Side-chain edits in a minibinder against antibiotic biosynthesis monooxygenase

A loop proline is the most distinctive residue of this site on antibiotic biosynthesis monooxygenase, offering a rigid, nonpolar ring on a largely helical surface. The binder is an 83-residue miniprotein that meets this surface with two helices. All structures and changes in binding described here are computed from predicted complexes rather than measured.

Target sequence: MIMRTWRGWTRREDADAYADYLMETGHPGYVSTPGNQGVTFTRRDDGDRTEFFLVTLWESWEAVRAFAGDEPGTAVFYPQDDRYLVDRETTVDHFEVFAH

Starting binder: GLSKAQRAERERLITLMEFVSFSIENVKVIRDNNAARLKKLLNDAAGDQEKIDFYKLAISFQSAMVEKLIGKYERLEVELAAV

A model of the two together, with the target as the first chain:
Amino acid sequence: MIMRTWRGWTRREDADAYADYLMETGHPGYVSTPGNQGVTFTRRDDGDRTEFFLVTLWESWEAVRAFAGDEPGTAVFYPQDDRYLVDRETTVDHFEVFAH
Amino acid sequence: GLSKAQRAERERLITLMEFVSFSIENVKVIRDNNAARLKKLLNDAAGDQEKIDFYKLAISFQSAMVEKLIGKYERLEVELAAV
């Protein structure tokens, strides 16, 4: 089982809009994707910013590559992400899950 | 003219439509890459049936996702026209 993680930051006043955006565009698609084993989107306020921590679980590297393509460690951004994100990870981290 | 609330709703819809349009193209690229992987697996004499079945499932899912995203784009066009 492979865990994928990514972090992004918005201004605090944009956090609710960004959360709604993520729920409208990303979250439902992950849950139904072949090989997906879970989706957890989290947020916390950090001063004038809100940190988003997105976690997805995948049954195998084949499932990760079938979902994310040949460069799964490179984060994919759309132009509208620039409207919300004041900082972001440009990579996606991958971890082998050894217990859950 | 458009009110402040109407301008904000139009911008929200345009942002979603842009995302949906880019998502359609990204899913198509990933699907095409998976189709190429499946073609290589099918030509391999060793044959890995579990991987073959998984890539067939992924390609089928991605084709269905493209259809859903196209439908979502069309519904957003209608909503935008109504603002």

That proline is target P34, and binder helix 2 lies against it. Binder helix 1 runs from target R83, past Y78, to A66 and D70. Every edit is to the binder, and each design is compared with the parent sequence, meaning the best one so far.

1. E11K leaves predicted affinity about the same. Binder E11, in helix 1, forms a salt bridge with target R83, whereas lysine finds no lasting partner. The pair appears dispensable, though a new hydrogen bond from binder Y55 to target E62 may compensate. The parent sequence keeps E11.

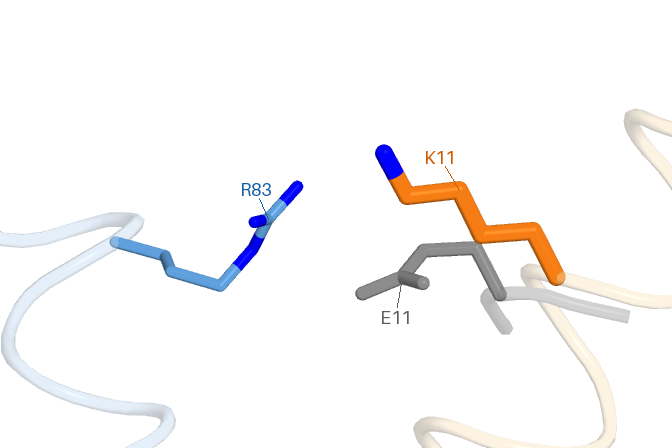
E11K near target R83, with the old side chain in gray, the new one in orange and target residues in blue. The close-ups each come from a single predicted structure, whose polar contacts are dashed; the text counts only contacts that most of the models share.

2. A58P is predicted to weaken binding. The alanine in helix 2 only grazes target P34 and A66, and the proline variant cannot be placed reliably. Proline lacks the backbone NH that a helix needs, so it probably distorts this stretch. A58 stays.

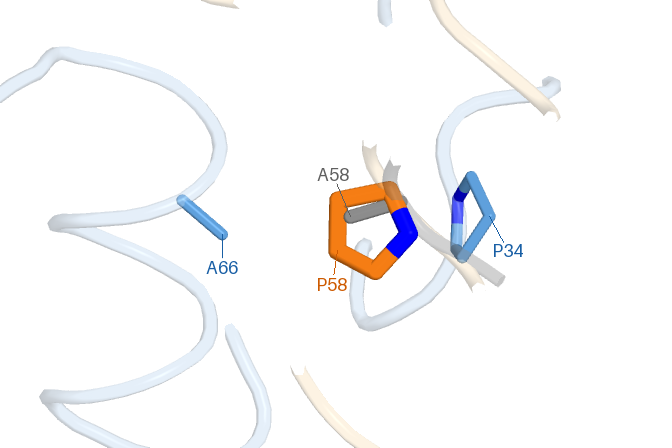
A58P beside target P34 and A66.

3. F22Q makes little difference to predicted binding. The helix 1 phenylalanine rests on target Y78 and P79, while glutamine keeps only Y78. Binder T15 and F19 also pick up target Y84. The ring seems to offer no net advantage over glutamine, and the parent sequence is unchanged.

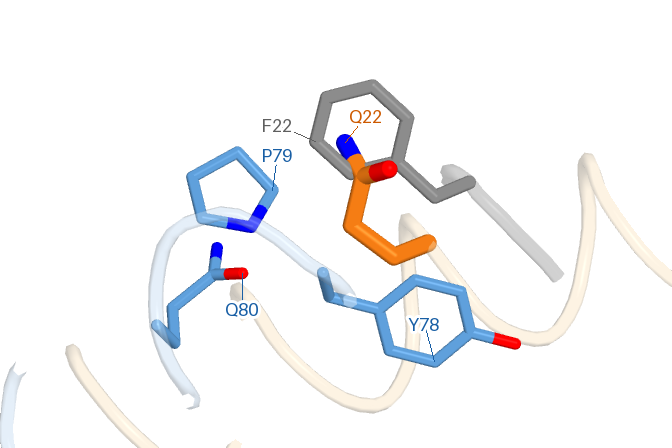
F22Q with target Y78, P79 and Q80.

4. N34I is expected to hurt. Binder N34, in helix 1, sits against target A66 and hydrogen-bonds to its backbone. Isoleucine has no side-chain group able to make that bond, which may be why no dependable binding arrangement emerges. The edit is dropped.

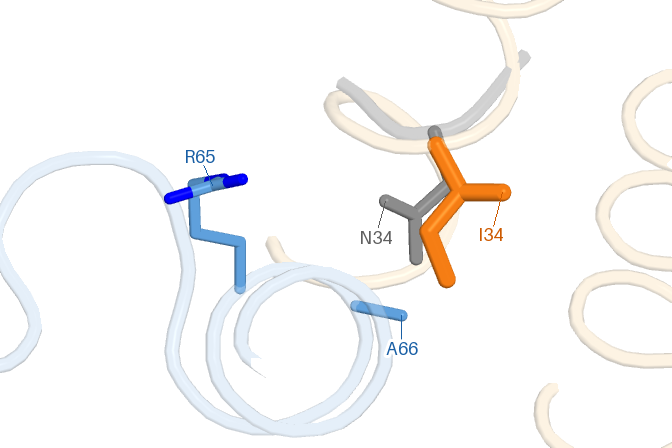
N34I near target R65 and A66, with the variant laid onto the parent's pose.

5. E11Q has no clear effect on predicted affinity. The salt bridge to target R83 gives way to a glancing contact, while binder N26 gains target Y78. Neither neutralizing nor reversing this charge matters much, and the parent sequence stands.

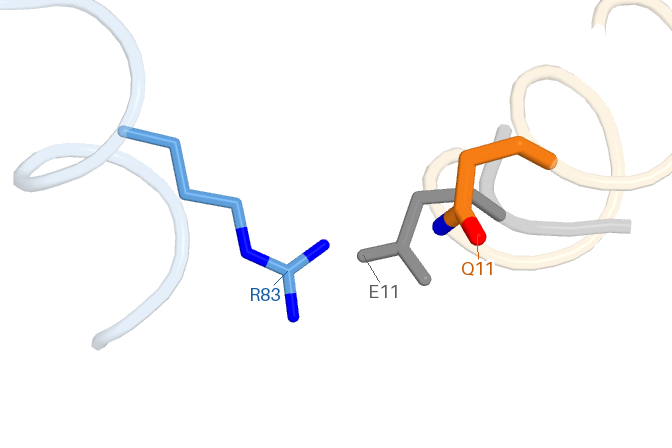
E11Q next to target R83.

6. N34F is predicted to impair binding and is set aside. The bulky ring cannot replace asparagine's hydrogen bond to the backbone of target A66, and the binder's placement becomes uncertain. With isoleucine also faring worse, the position appears to need a compact polar group.

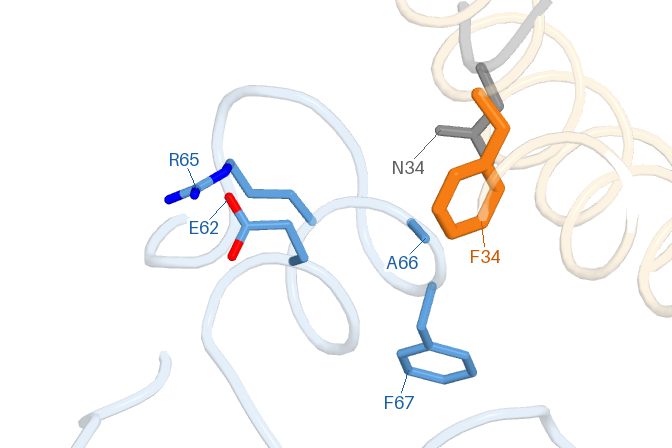
N34F overlaid on the parent's pose, with target E62, R65, A66 and F67.

7. With K51Y+L57M, predicted affinity decreases. In helix 2, K51 forms a salt bridge with target E62, and L57 leans on target P34. The variant has no trustworthy pose to inspect. Losing the charge pair is a plausible cause, but the two edits cannot be separated, and neither is kept.

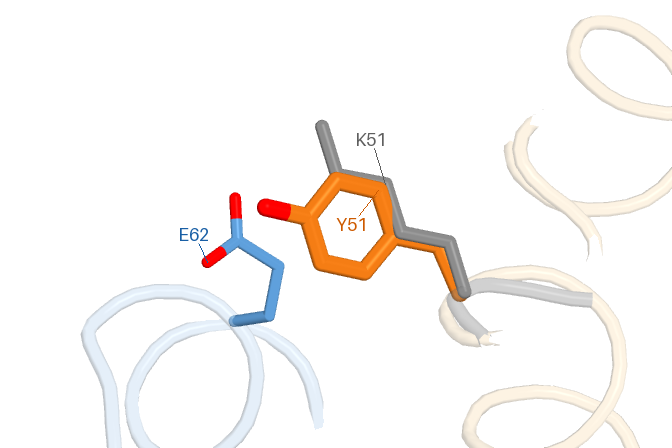
K51Y beside target E62.

8. R37E leaves the modelled interaction about as strong as before. The helix 1 arginine hydrogen-bonds to the backbone of target R65 and pairs with target D70, while glutamate holds no stable contact. The contacts do not explain why that loss costs so little. R37 remains.

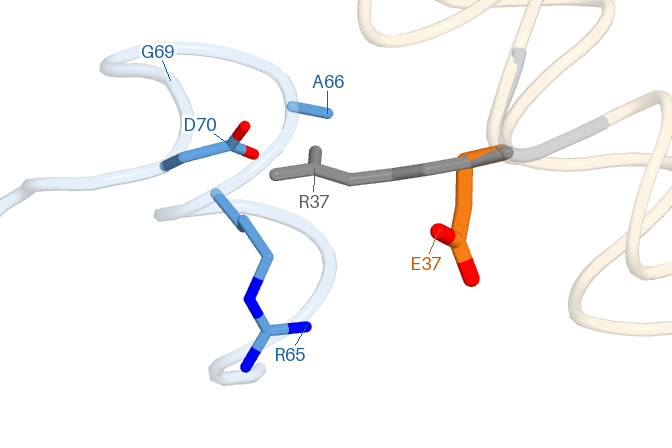
R37E with target R65, A66, G69 and D70.

9. E18K is predicted to be roughly neutral and is not adopted. Binder E18, in helix 1, also forms a salt bridge with target R83, whereas lysine just brushes target Q80. Either glutamate seems individually expendable, perhaps because the other can still pair with the arginine.

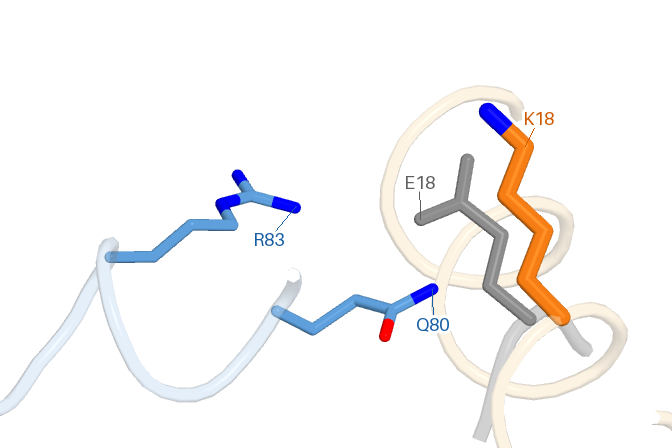
E18K near target Q80 and R83.

10. F54N makes the modelled interaction weaker. This helix 2 phenylalanine spans target P34, G35, A63 and A66, a patch of small, uncharged residues. With asparagine, no reliable complex is predicted, presumably because a short polar side chain covers the patch poorly. F54 is retained.

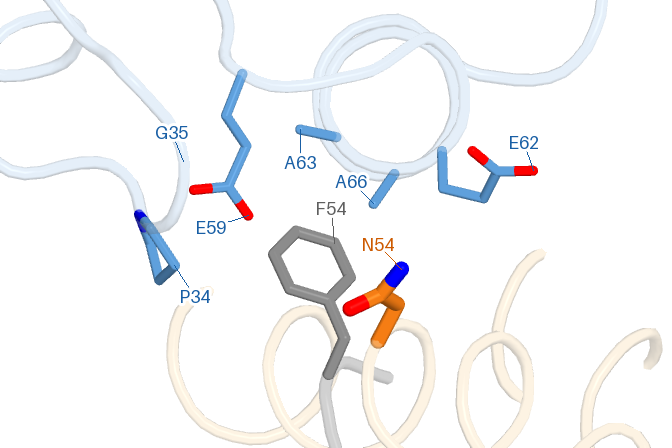
F54N among target P34, G35, E59, E62, A63 and A66.

11. With S23V, predicted affinity hardly moves. Serine in helix 1 skims target Y78, and valine settles against that ring, but binder L16 loses target E24. The gain and loss may cancel. The starting binder is still the parent sequence.

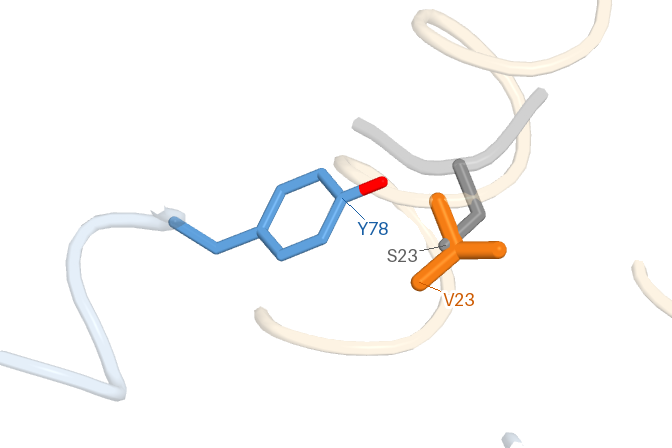
S23V beside target Y78.

12. F22I is predicted to strengthen binding greatly. Where phenylalanine lies on target Y78 and P79, isoleucine contacts target T25, Y78 and Q80, and the binder shifts. Binder F19 leaves target Y78 and gains target D20 and E24. Binder S23 now hydrogen-bonds to the backbone of target E24, although binder T15 loses its bond to target R83. The compact, beta-branched side chain probably lets helix 1 seat better against the target helix. This design becomes the parent sequence.

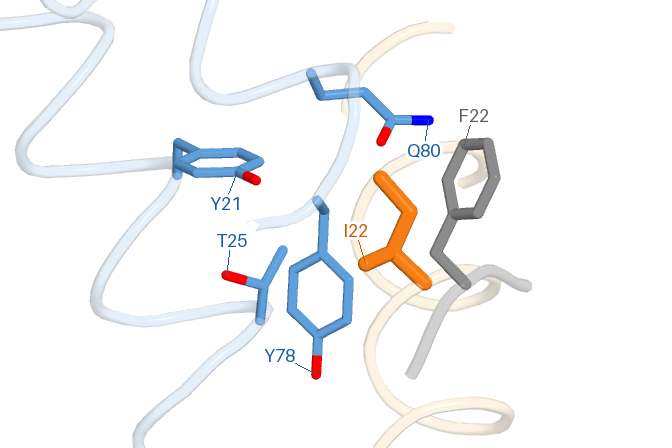
F22I with target Y21, T25, Y78 and Q80, the old binder laid onto the new pose.

13. S23K+Y55M is predicted to weaken binding. Lysine trades serine's contacts with target E24 and T25 for target Y78. In helix 2, methionine loses tyrosine's hydrogen bond to target E62 and its packing against E62 and A66. The binder moves, and its F19 leaves target D20, Y21 and E24. Either lost hydrogen bond could contribute, and both edits are discarded.

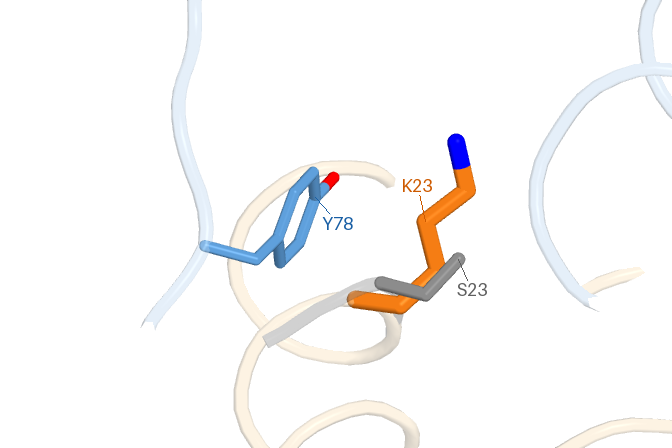
S23K near target Y78, with the old binder superimposed on the new pose.

14. With I22M, predicted affinity decreases sharply. Methionine touches target Y78 and P79, as phenylalanine does, and gives up target T25 and Q80. Since methionine is also hydrophobic and similar in size, isoleucine's advantage likely comes from branching close to the backbone. I22 stays.

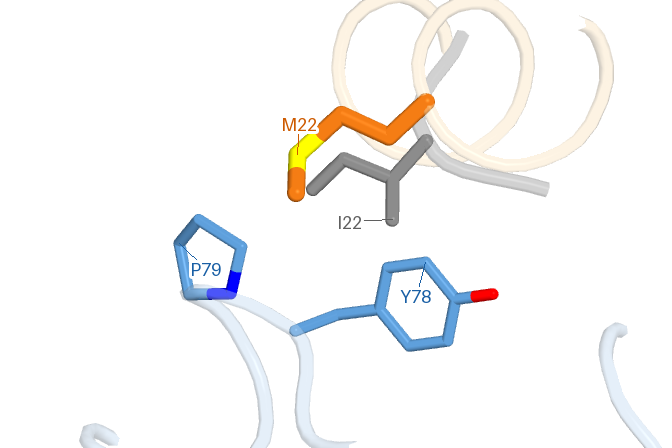
I22M with target Y78 and P79, the old binder laid onto the new pose.

15. M65F is expected to hurt badly. The helix 2 methionine fits against target P28 and S32, whereas phenylalanine meets target G29. Binder L69 also loses target P28, and binder F19 loses target D20. A rigid ring may be unable to follow a surface that suits a flexible chain, and the parent sequence keeps M65.

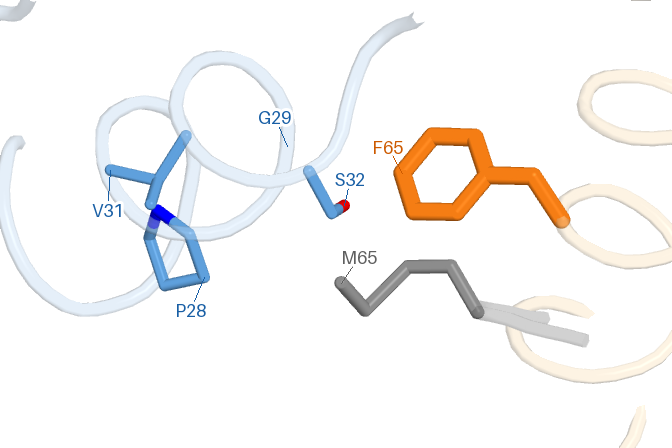
M65F near target P28, G29, V31 and S32.

16. F61M is predicted to improve binding. In the current parent sequence, this helix 2 phenylalanine contacts only target P34. Methionine holds that contact and reaches target S32 as well, probably because it can bend along the junction of helix and loop. The edit is carried forward with F22I.

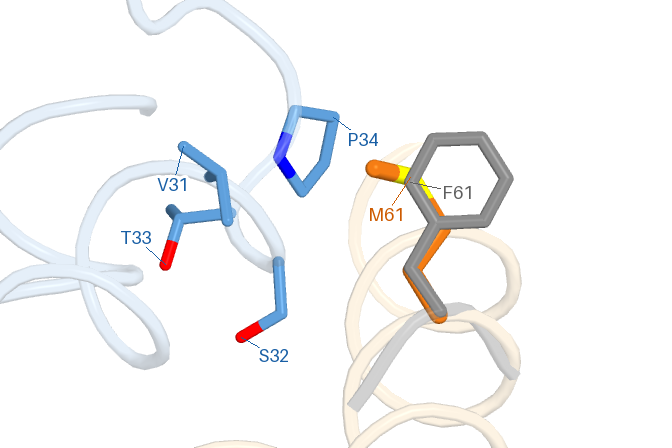
F61M alongside target V31, S32, T33 and P34.

17. With S23G+I59V, the modelled interaction gets stronger. Glycine gives up serine's hydrogen bond to target E24 and only lightly touches E24 and T25, while binder N26 gains a hydrogen bond to the backbone of target T25. Position 59, in helix 2, has no persistent target contact before or after. Removing the serine side chain may let helix 1 settle differently, but neither edit can be credited alone. Both enter the parent sequence.

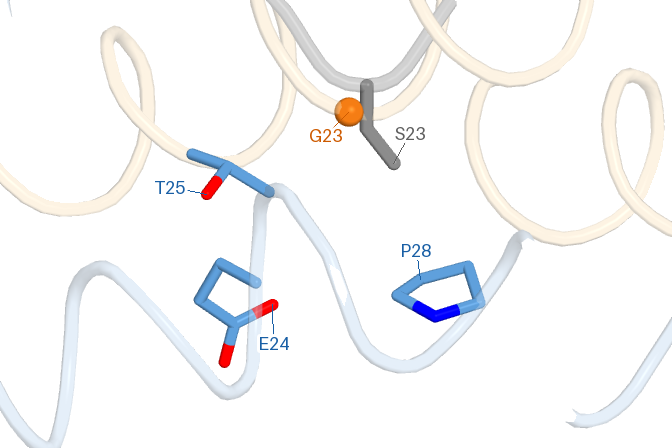
S23G with target E24, T25 and P28.

18. F54K is predicted to impair binding severely and is rejected. Phenylalanine here covers target P34, E62, A63 and A66. Lysine retains only P34, forming no salt bridge with nearby E62, and binder Y55 stops packing against that glutamate. Together with F54N, this suggests that the patch needs a broad nonpolar face.

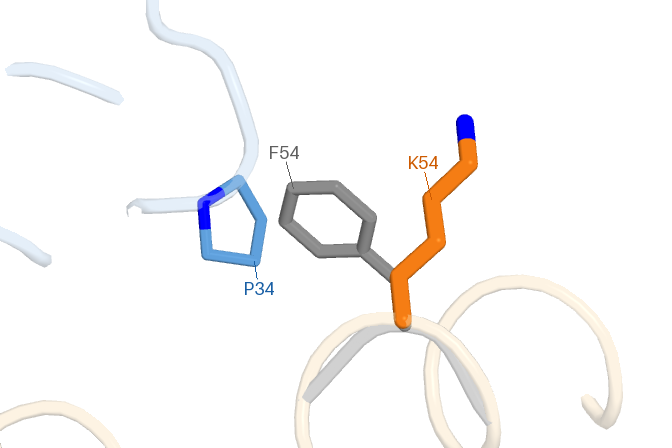
F54K beside target P34, with the old binder overlaid on the new pose.

The best design overall is F22I+S23G+I59V+F61M, which is predicted to bind far more strongly than the starting binder and has a confidently modelled interface.

Final binder: GLSKAQRAERERLITLMEFVSIGIENVKVIRDNNAARLKKLLNDAAGDQEKIDFYKLAVSMQSAMVEKLIGKYERLEVELAAV

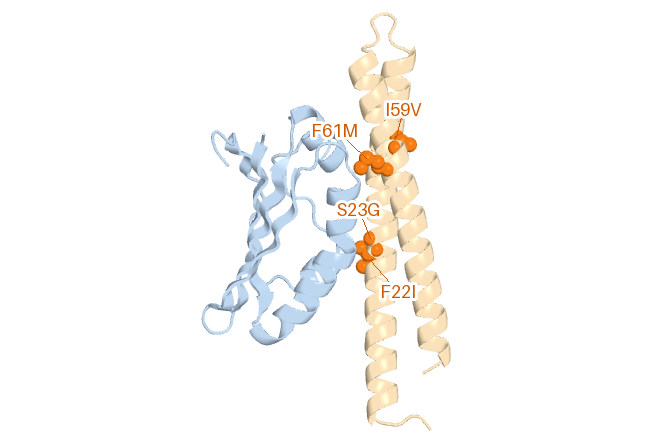
The whole final complex, with the target in pale blue, the binder in pale orange and side chains that differ from the start as orange spheres.

On binder helix 1, the predictions favor a compact, branched hydrophobe at position 22, with isoleucine meeting target T25 and Q80 while binder F19 lies across target D20, Y21 and E24. They also favor asparagine at binder position 34, where it bonds to the backbone of target A66. Glycine suits binder position 23, at least when accompanied by V59.

On binder helix 2, they favor phenylalanine at 54 over target P34, A63 and A66, and flexible methionines at 61 and 65 along target P28, S32 and P34. Binder K51 and Y55 both engage target E62 and look worth keeping, although that evidence comes from paired edits. The salt bridges made by binder E11, E18 and R37 each tolerate charge reversal in the starting design.

The binder changes that the predictions disfavor are proline at 58, hydrophobic replacements at 34, polar or charged residues at 54, phenylalanine at 65, and methionine or phenylalanine in place of I22.